# Changes to an antibody Fv against a bacterial integrase

The target is a bacterial integrase: MLTSKDISDAKKRLNKPEGHHEHDDCIRIAYEWLDAQTITKSIGSRQYALKHMIERWAGRYVSQSDVEVAAELHPCIRGKYPFFNISSRLTEPSTTRLEAIGQAMTHHNRESHQTKDYSRHEDTAR

The starting Fv, with its heavy chain (HC) and light chain (LC) each numbered sequentially, is: VH: EVQLVESGGGLVKPGGSLKLSCAVSGFDIGDYYMSWIRQTPENRLEWVASISPYRGITYYPDSVKGRFTISRDNAKNTLFLQMSSLGSEDTAMYYCARVIRIFSGGSVIIYFDYWGPGTSVTVSS VL: DVQMTQSTSSLSASLGDRVTISCRASQDIGNNLNWYQQKPGGTVKLLIYYTSNLHSGVPSRFSGRGSGTDFSLTITNLEREDIATYFCQQHYELPFTFGGGTKLEIK

The predicted pose of the binder on its target:
């Protein structure tokens, strides 16, 4: 479970410049996106524009550093950006995951979001 | 209207096992962190388990890790706590609770906004 | 682990009084503190989250303040329905931990 301590500790371990990411909500956004993905045994070699897919889904600019911190915090995610142990059949996360995240949907990125970029969809699987 | 109703409590001998249930209405438990919190005979409140929305990642304090398992059935909208290797220290009223998490200004705000009435577990020879 | 201490286990006051319940954390938890109310024979209800935010439906006579390690809950214009045990709880880190409770009695 993400707590204030978890975020603080992960940022210290990754030695993040304080001005690089824009908001700690962006770490939660990236975490929620990664959490929706199907976990694989091995790290994939296929490169996705993960940062941009996360930004479009959440309607919020998200830095690569925010994705890296989120990946470290997730108990099931292994690898280094952009190569993680997630399925190439990407799952579109439910927007319900964003409801308690204040910075979600505050930027224009959502206008570029396309459900067709995903093979699976959390909302229809429920 | 949000309702959480625990059941399955009772008297059990040391070393025994018991499975608690929490029937939920008014929201989908798969969309929220859900927790079990217990209140001892000394009236101390202790967090004992949480399960994440969607993926169902579980969290436990050291005092119950390996003995307790939180789980859920999203289709029945029911939360569970499987308890094993019970001892006298596990005697308590067990509550299920919904967790709210809010990211705000670099902080993660976390609280238990709805609690059930509880189910009693007594571990006695 | 963060230990939460409510040094006063029982408090007696008169209707209309102002009462203050204290809570101390064993380490700096910022503002990551909540308050809960448990009426006799009743369920636990959230009163205040994140030090000072009133939960929906909580009367404005309840307020919270503090930061770091020292926190308090204040009830003004005490009413009979306020007879309860009050618990603080930190959410800075796992495990979540609660204070021992302060039982408020009238008169």
């Amino acid at each position: 479970m993400l707590t204030s301590k978890d975020i603080s500790d992960a940022k210290k371990r990754l030695n993040k410049p304080e001005g690089h990411h824009e908001h700690d909500d962006c770490i939660r956004i990236a975490y929620e996106w990664l959490d929706a993905q199907t976990i694989t045994k091995s790290i994939g070699s296929r490169q996705y524009a993960l940062k941009h897919m996360i930004e479009r889904w959440a309607g919020r600019y998200v830095s690569q550093s925010d994705v890296e911190v989120a990946a470290e915090l997730h108990p099931c995610i292994r690898g280094k950006y952009p190569f993680f142990n997630i399925s190439s059949r990407l799952t579109e996360p439910s927007t319900t995951r964003l409801e308690a995240i204040g910075q979600a949907m505050t930027h224009h990125n959502r206008e570029s979001h396309q459900t067709k970029d995903y093979s699976r969809h959390e909302d229809t699987a429920r | 209207e949000v309702q959480l109703v625990e059941s399955g409590g009772g008297l059990v001998k040391p070393g025994g096992s018991l499975k608690l249930s929490c029937a939920v209405s008014g929201f989908d438990i798969g969309d929220y962190y859900m927790s079990w919190i217990r209140q001892t005979p000394e009236n101390r409140l202790e967090w004992v388990a949480s399960i994440s929305p969607y993926r169902g990642i579980t969290y436990y304090p050291d005092s119950v890790k390996g003995r307790f398992t939180i789980s859920r059935d999203n289709a029945k909208n029911t939360l569970f706590l499987q308890m094993s290797s019970l001892g006298s220290e596990d005697t308590a009223m067990y509550y299920c609770a919904r967790v709210i998490r809010i990211f705000s200004g670099g902080s993660v705000i976390i609280y238990f906004d709805y609690w059930g009435p509880g189910t009693s577990v007594t571990v006695s020879s | 682990d963060v230990q939460m201490t409510q040094s006063t286990s029982s408090l007696s006051a008169s209707l209309g009084d102002r009462v203050t319940i204290s809570c101390r954390a064993s380490q700096d938890i910022g503002n990551n503190l909540n308050w809960y109310q448990q009426k006799p024979g009743g369920t636990v209800k959230l009163l205040i989250y994140y030090t000072s935010n009133l939960h929906s439906g909580v009367p404005s006579r309840f307020s919270g303040r503090g930061s770091g390690t020292d926190f308090s809950l204040t009830i003004t214009n005490l009413e009979r329905e306020d007879i309860a045990t009050y618990f603080c709880q930190q959410h800075y880190e796992l495990p979540f931990t609660f204070g021992g409770g302060t039982k408020l009695e009238i008169k």

Every structure and binding outcome described here comes from computational prediction, and none from measurement.

## Round 1: HC S50G/F103R

HC S50 in CDR-H2 only grazes target M1, while HC F103 in CDR-H3 rests against target I7, D24, D25 and R28. With S50G/F103R, predicted binding is reduced, and the parent stays. No reliable pose emerges. Arginine may be repelled by target R28, but the two changes cannot be judged separately.

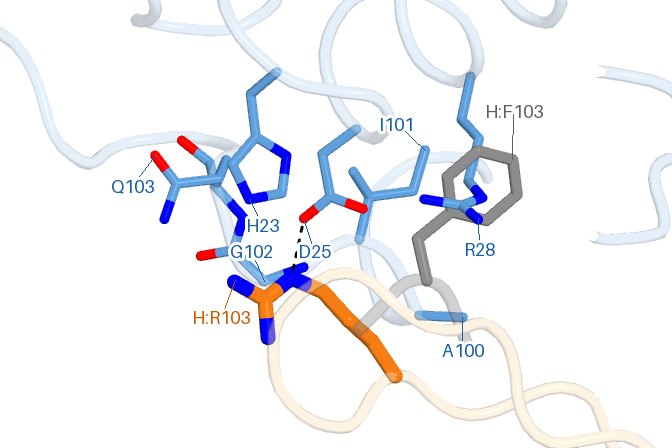
HC F103R near target H23, D25, R28 and I101, with the old side chain gray, the new one orange and target residues blue. In every panel, a dashed line is a polar contact in that particular model; a bond that most other predictions lack is treated as absent in the text.

## Round 2: HC S52Y

S52Y puts a ring at a CDR-H2 position with no stable target contact. The modelled interface deteriorates sharply, and the change is dropped. The complex cannot be placed with confidence, perhaps because tyrosine needs more room than this site offers.

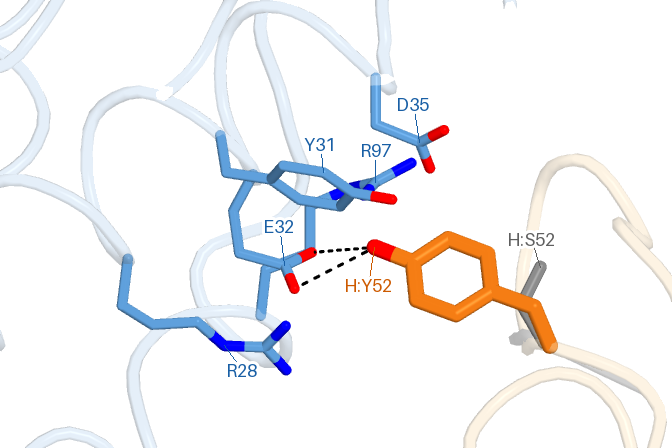
HC S52Y near target R28, Y31, E32, D35 and R97.

## Round 3: HC I57T

HC I57 in CDR-H2 lies against target P75. Threonine here reduces predicted binding and is not kept. It merely brushes target D35 and P75, suggesting that a smaller, polar side chain covers the proline poorly. Elsewhere, HC Y54 loses its hydrogen bond to the target R97 backbone and gains contact with target E122, while HC F103 exchanges target I7 for I101.

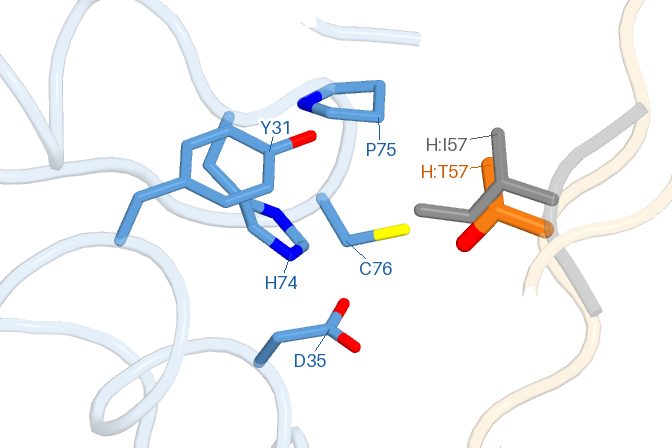
HC I57T beside target D35, H74 and P75.

## Round 4: HC Y54D

Y54D replaces a CDR-H2 tyrosine that leans on target R97 and hydrogen-bonds to its backbone. Predicted binding is greatly reduced, so tyrosine stays. The variant has no dependable pose. Although aspartate could pair with arginine, it probably lacks the reach and surface that the ring supplies.

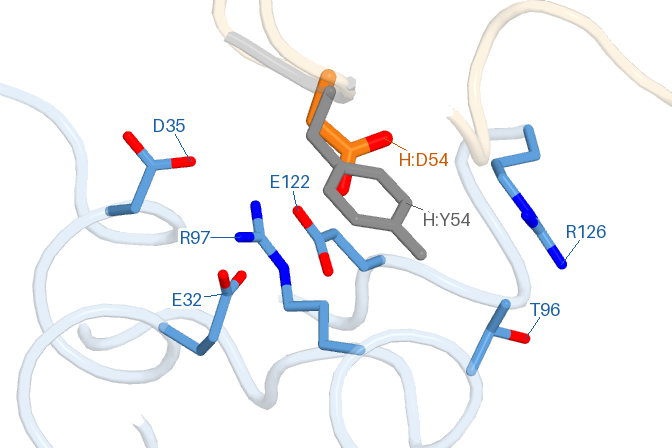
HC Y54D, overlaid on the parent's pose, near target D35, T96, R97 and E122.

## Round 5: HC I57F

I57F swaps the branched side chain touching target P75 for an aromatic one. The modelled interface deteriorates severely, and the parent is retained. No trustworthy pose results, possibly because the ring is too bulky. Together with threonine, this suggests a need for a medium-sized nonpolar residue.

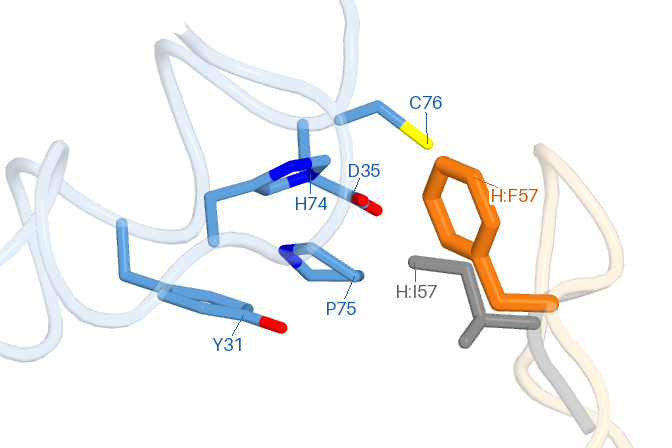
HC I57F beside target Y31, D35, H74 and P75.

## Round 6: HC V108F

HC V108 in CDR-H3 nestles against target T3, S4 and I7, and its backbone hydrogen-bonds to S4. With phenylalanine, predicted binding is strongly reduced, and the change is discarded. The binding geometry becomes uncertain; a ring may crowd the target's N-terminal segment.

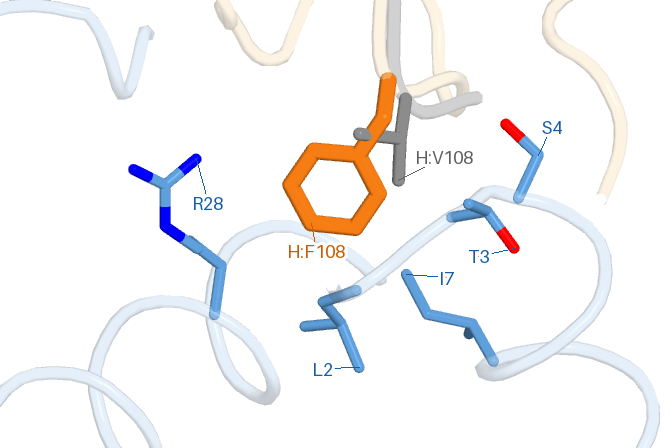
HC V108F near target L2, T3, S4 and I7.

## Round 7: LC Y92L

LC Y92 in CDR-L3 covers target S4 and K5, while its backbone hydrogen-bonds to target T3 and the K5 backbone. On changing it to leucine, the modelled interface deteriorates markedly, and the parent stays. No reliable pose is found. Leucine has the same backbone groups, so the loss probably reflects the tyrosine side chain's packing or its support of the loop.

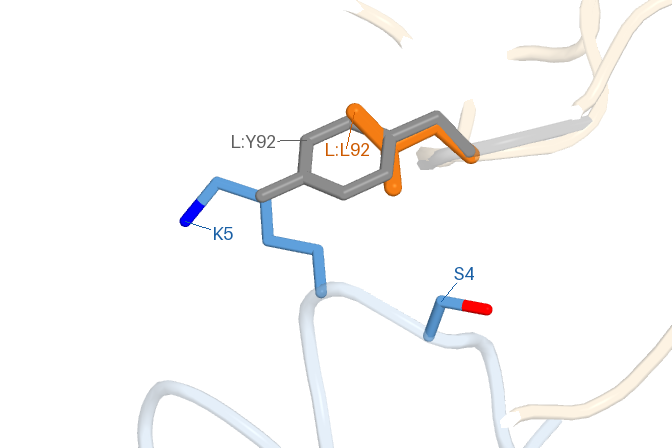
LC Y92L, overlaid on the parent's pose, beside target S4 and K5.

## Round 8: HC D31T/LC F96E

HC D31 in CDR-H1 forms a salt bridge with target R126, and LC F96 in CDR-L3 contacts target M1. Replacing them with threonine and glutamate, respectively, greatly reduces predicted binding, and neither change is kept. The pose is unresolved. Losing the ion pair, placing a charge beside methionine, or both could be responsible.

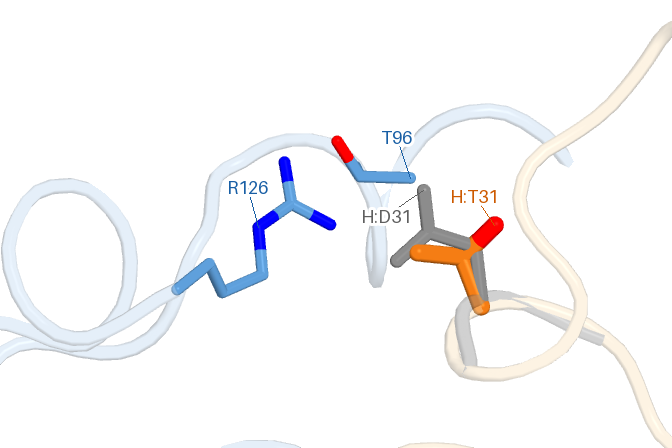
HC D31T, overlaid on the parent's pose, near target T96 and R126.

## Round 9: HC V108L

V108L lengthens the side chain that meets target T3, S4 and I7. Predicted binding is reduced, and valine remains. Leucine touches only T3 and loses the backbone hydrogen bond to S4. HC F103 leaves target I7 and gains contacts with target I101 and G102, while the HC G106 backbone bonds to target H23. The extra bulk appears to shift the loop away from the N-terminal segment.

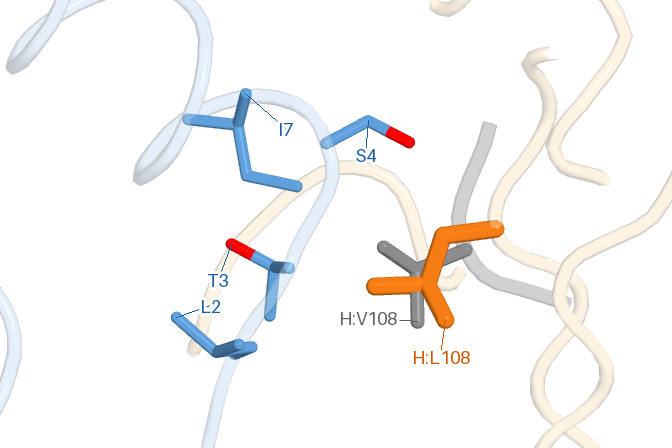
HC V108L beside target L2, T3, S4 and I7.

## Round 10: LC L94N

LC L94 in CDR-L3 lightly touches target M1 and T3. Asparagine leaves predicted binding essentially unchanged and is not adopted. It hydrogen-bonds to the M1 backbone, but HC Y59 loses its own bond there, so the effects may cancel. New contacts of HC V99 with target M1 and LC F96 with target T3 bring no evident net gain.

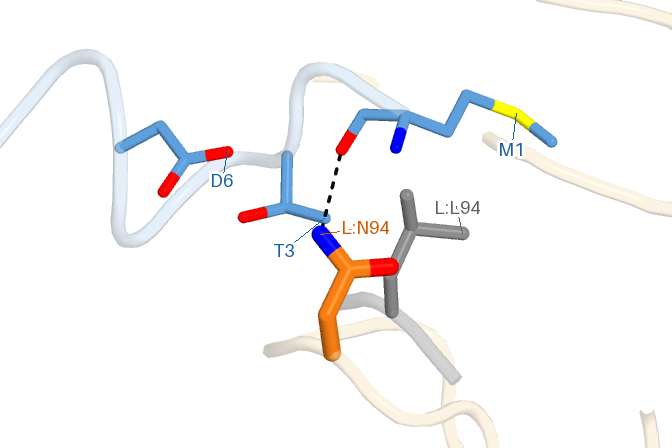
LC L94N near target M1, T3 and D6.

## Round 11: LC F96Y

F96Y adds a hydroxyl to the ring resting on target M1. The modelled interface deteriorates drastically, and phenylalanine is retained. Without a dependable pose the cause is uncertain, but the hydroxyl may clash or be buried without a partner.

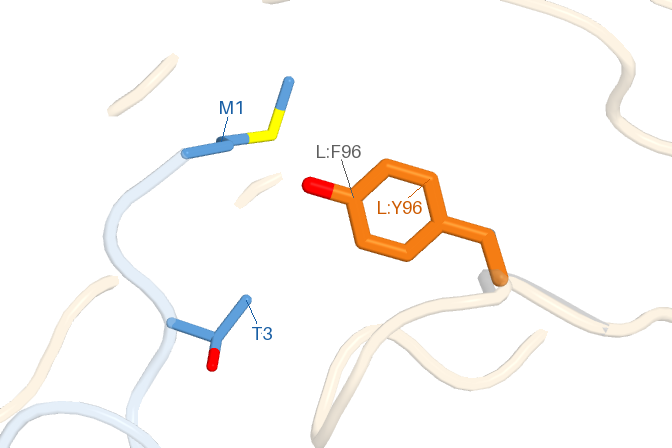
LC F96Y, overlaid on the parent's pose, beside target M1 and T3.

## Round 12: HC F103Y

F103Y adds a hydroxyl to the ring lying against target I7, D24, D25 and R28. Predicted binding is improved, and this variant becomes the parent. Tyrosine contacts target R28 and I101 and makes a backbone-to-backbone hydrogen bond with target A100. HC Y54 loses its bond to the target R97 backbone, but HC R101 no longer sits close to target R28. Relief of that repulsion may contribute to the gain.

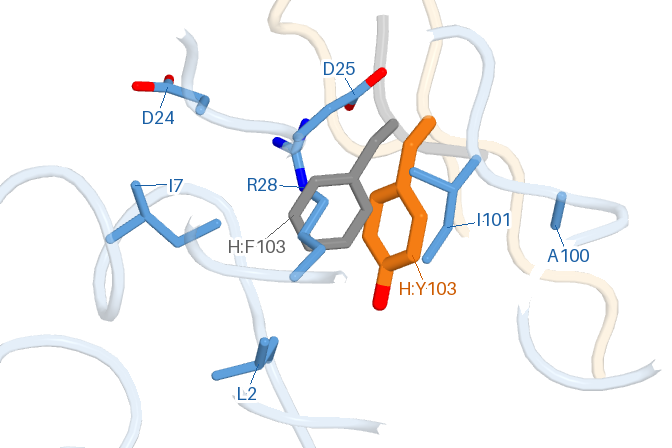
HC F103Y among target I7, D25, R28, A100 and I101.

## Round 13: HC R101Q/Y103F

In the new parent, HC R101 in CDR-H3 forms a salt bridge with target E32, and HC Y103 meets target R28, A100 and I101. With R101Q/Y103F, the modelled interface improves, and both changes are carried forward.

Glutamine hydrogen-bonds to target R28 and the target L2 backbone. Phenylalanine fits against target L2, I7, R28 and I101, and its backbone bonds to those of target A100 and G102. Because Y103F restores the original residue, this variant differs from the start only by R101Q, which isolates that change as beneficial. A neutral amide probably suits this site because it can bond to R28, which arginine would repel.

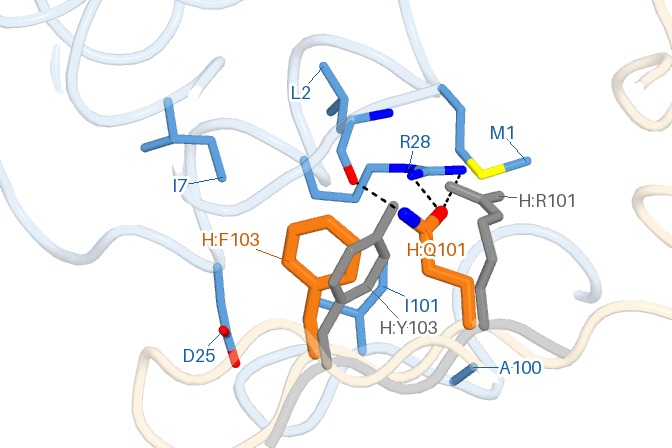
HC R101Q/Y103F among target L2, I7, R28, A100 and I101.

## Round 14: LC F96I

F96I replaces the ring on target M1 with a branched aliphatic group. Predicted binding is reduced, and the parent stays. Isoleucine makes no lasting target contact. HC F103 also loses its contacts with target A100, I101 and G102, although HC V108 regains its backbone bond to target S4. Hydrophobicity alone seems insufficient without the ring's reach.

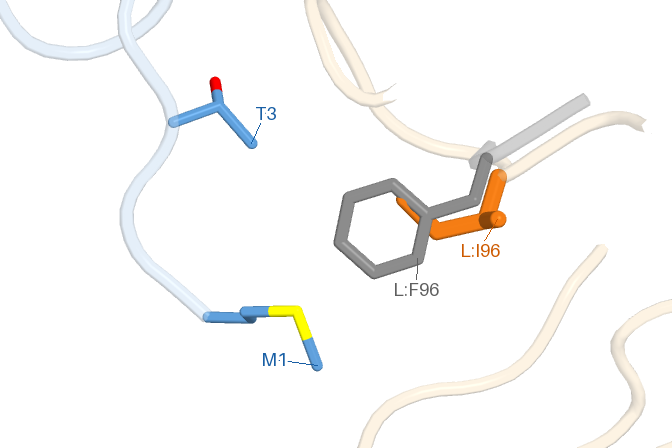
LC F96I beside target M1 and T3.

## Round 15: HC T58A

T58A trims a CDR-H2 residue that has no persistent target contact. Predicted binding is about unchanged, and the change is not kept. Alanine does not engage the target either, which likely explains the indifference.

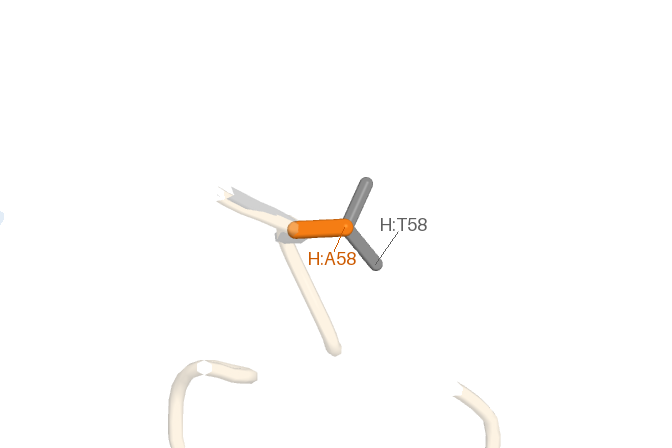
HC T58A, with no target residue near enough to be drawn.

## Round 16: LC E93Q

E93Q removes the charge from a CDR-L3 residue lying against target K5. The modelled interface improves, and the variant becomes the parent. Glutamine rests on K5 just as glutamate does, so the contacts do not explain the gain.

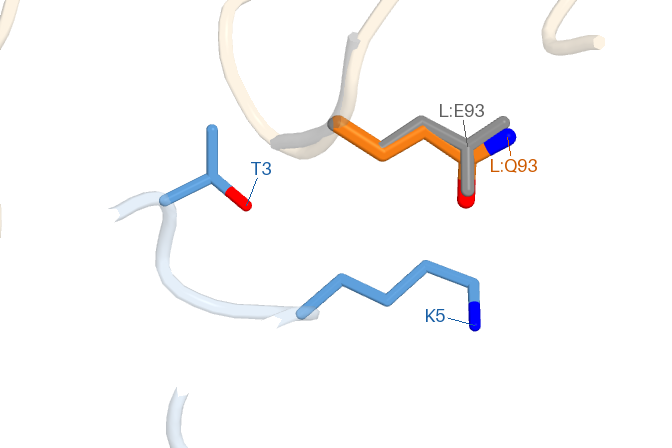
LC E93Q near target T3 and K5.

## HC R101Q/LC E93Q

The best design overall carries HC R101Q/LC E93Q. Its interface is modelled with confidence, and its predicted binding is greatly improved over the start.

Its sequence is: VH: EVQLVESGGGLVKPGGSLKLSCAVSGFDIGDYYMSWIRQTPENRLEWVASISPYRGITYYPDSVKGRFTISRDNAKNTLFLQMSSLGSEDTAMYYCARVIQIFSGGSVIIYFDYWGPGTSVTVSS VL: DVQMTQSTSSLSASLGDRVTISCRASQDIGNNLNWYQQKPGGTVKLLIYYTSNLHSGVPSRFSGRGSGTDFSLTITNLEREDIATYFCQQHYQLPFTFGGGTKLEIK

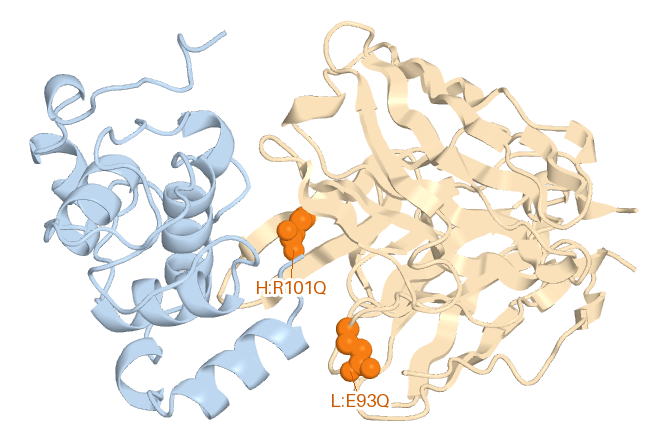
The whole final complex, with the target pale blue, the Fv pale orange and side chains that differ from the start as orange spheres.

The predictions favor a close fit around the target's N-terminus. HC Y33, Y59 and I110 and LC F96 surround target M1, and phenylalanine outperforms both tyrosine and isoleucine at LC 96. Along target T3 to K5, they prefer tyrosine at LC 92 and neutral glutamine at LC 93.

Near target R28, they favor an uncharged hydrogen-bonding residue at HC 101 and an aromatic ring at HC 103. In CDR-H2, they favor tyrosine at HC 54 against target T96 and R97, and isoleucine at HC 57 against target P75. HC R55, which is never varied, supplies a salt bridge to target D35.

The changes to avoid are added bulk at HC 52 or 108, a ring or a small polar residue at HC 57, loss of the rings at HC 54, LC 92 or LC 96, a hydroxyl on LC F96, and positive charge beside target R28.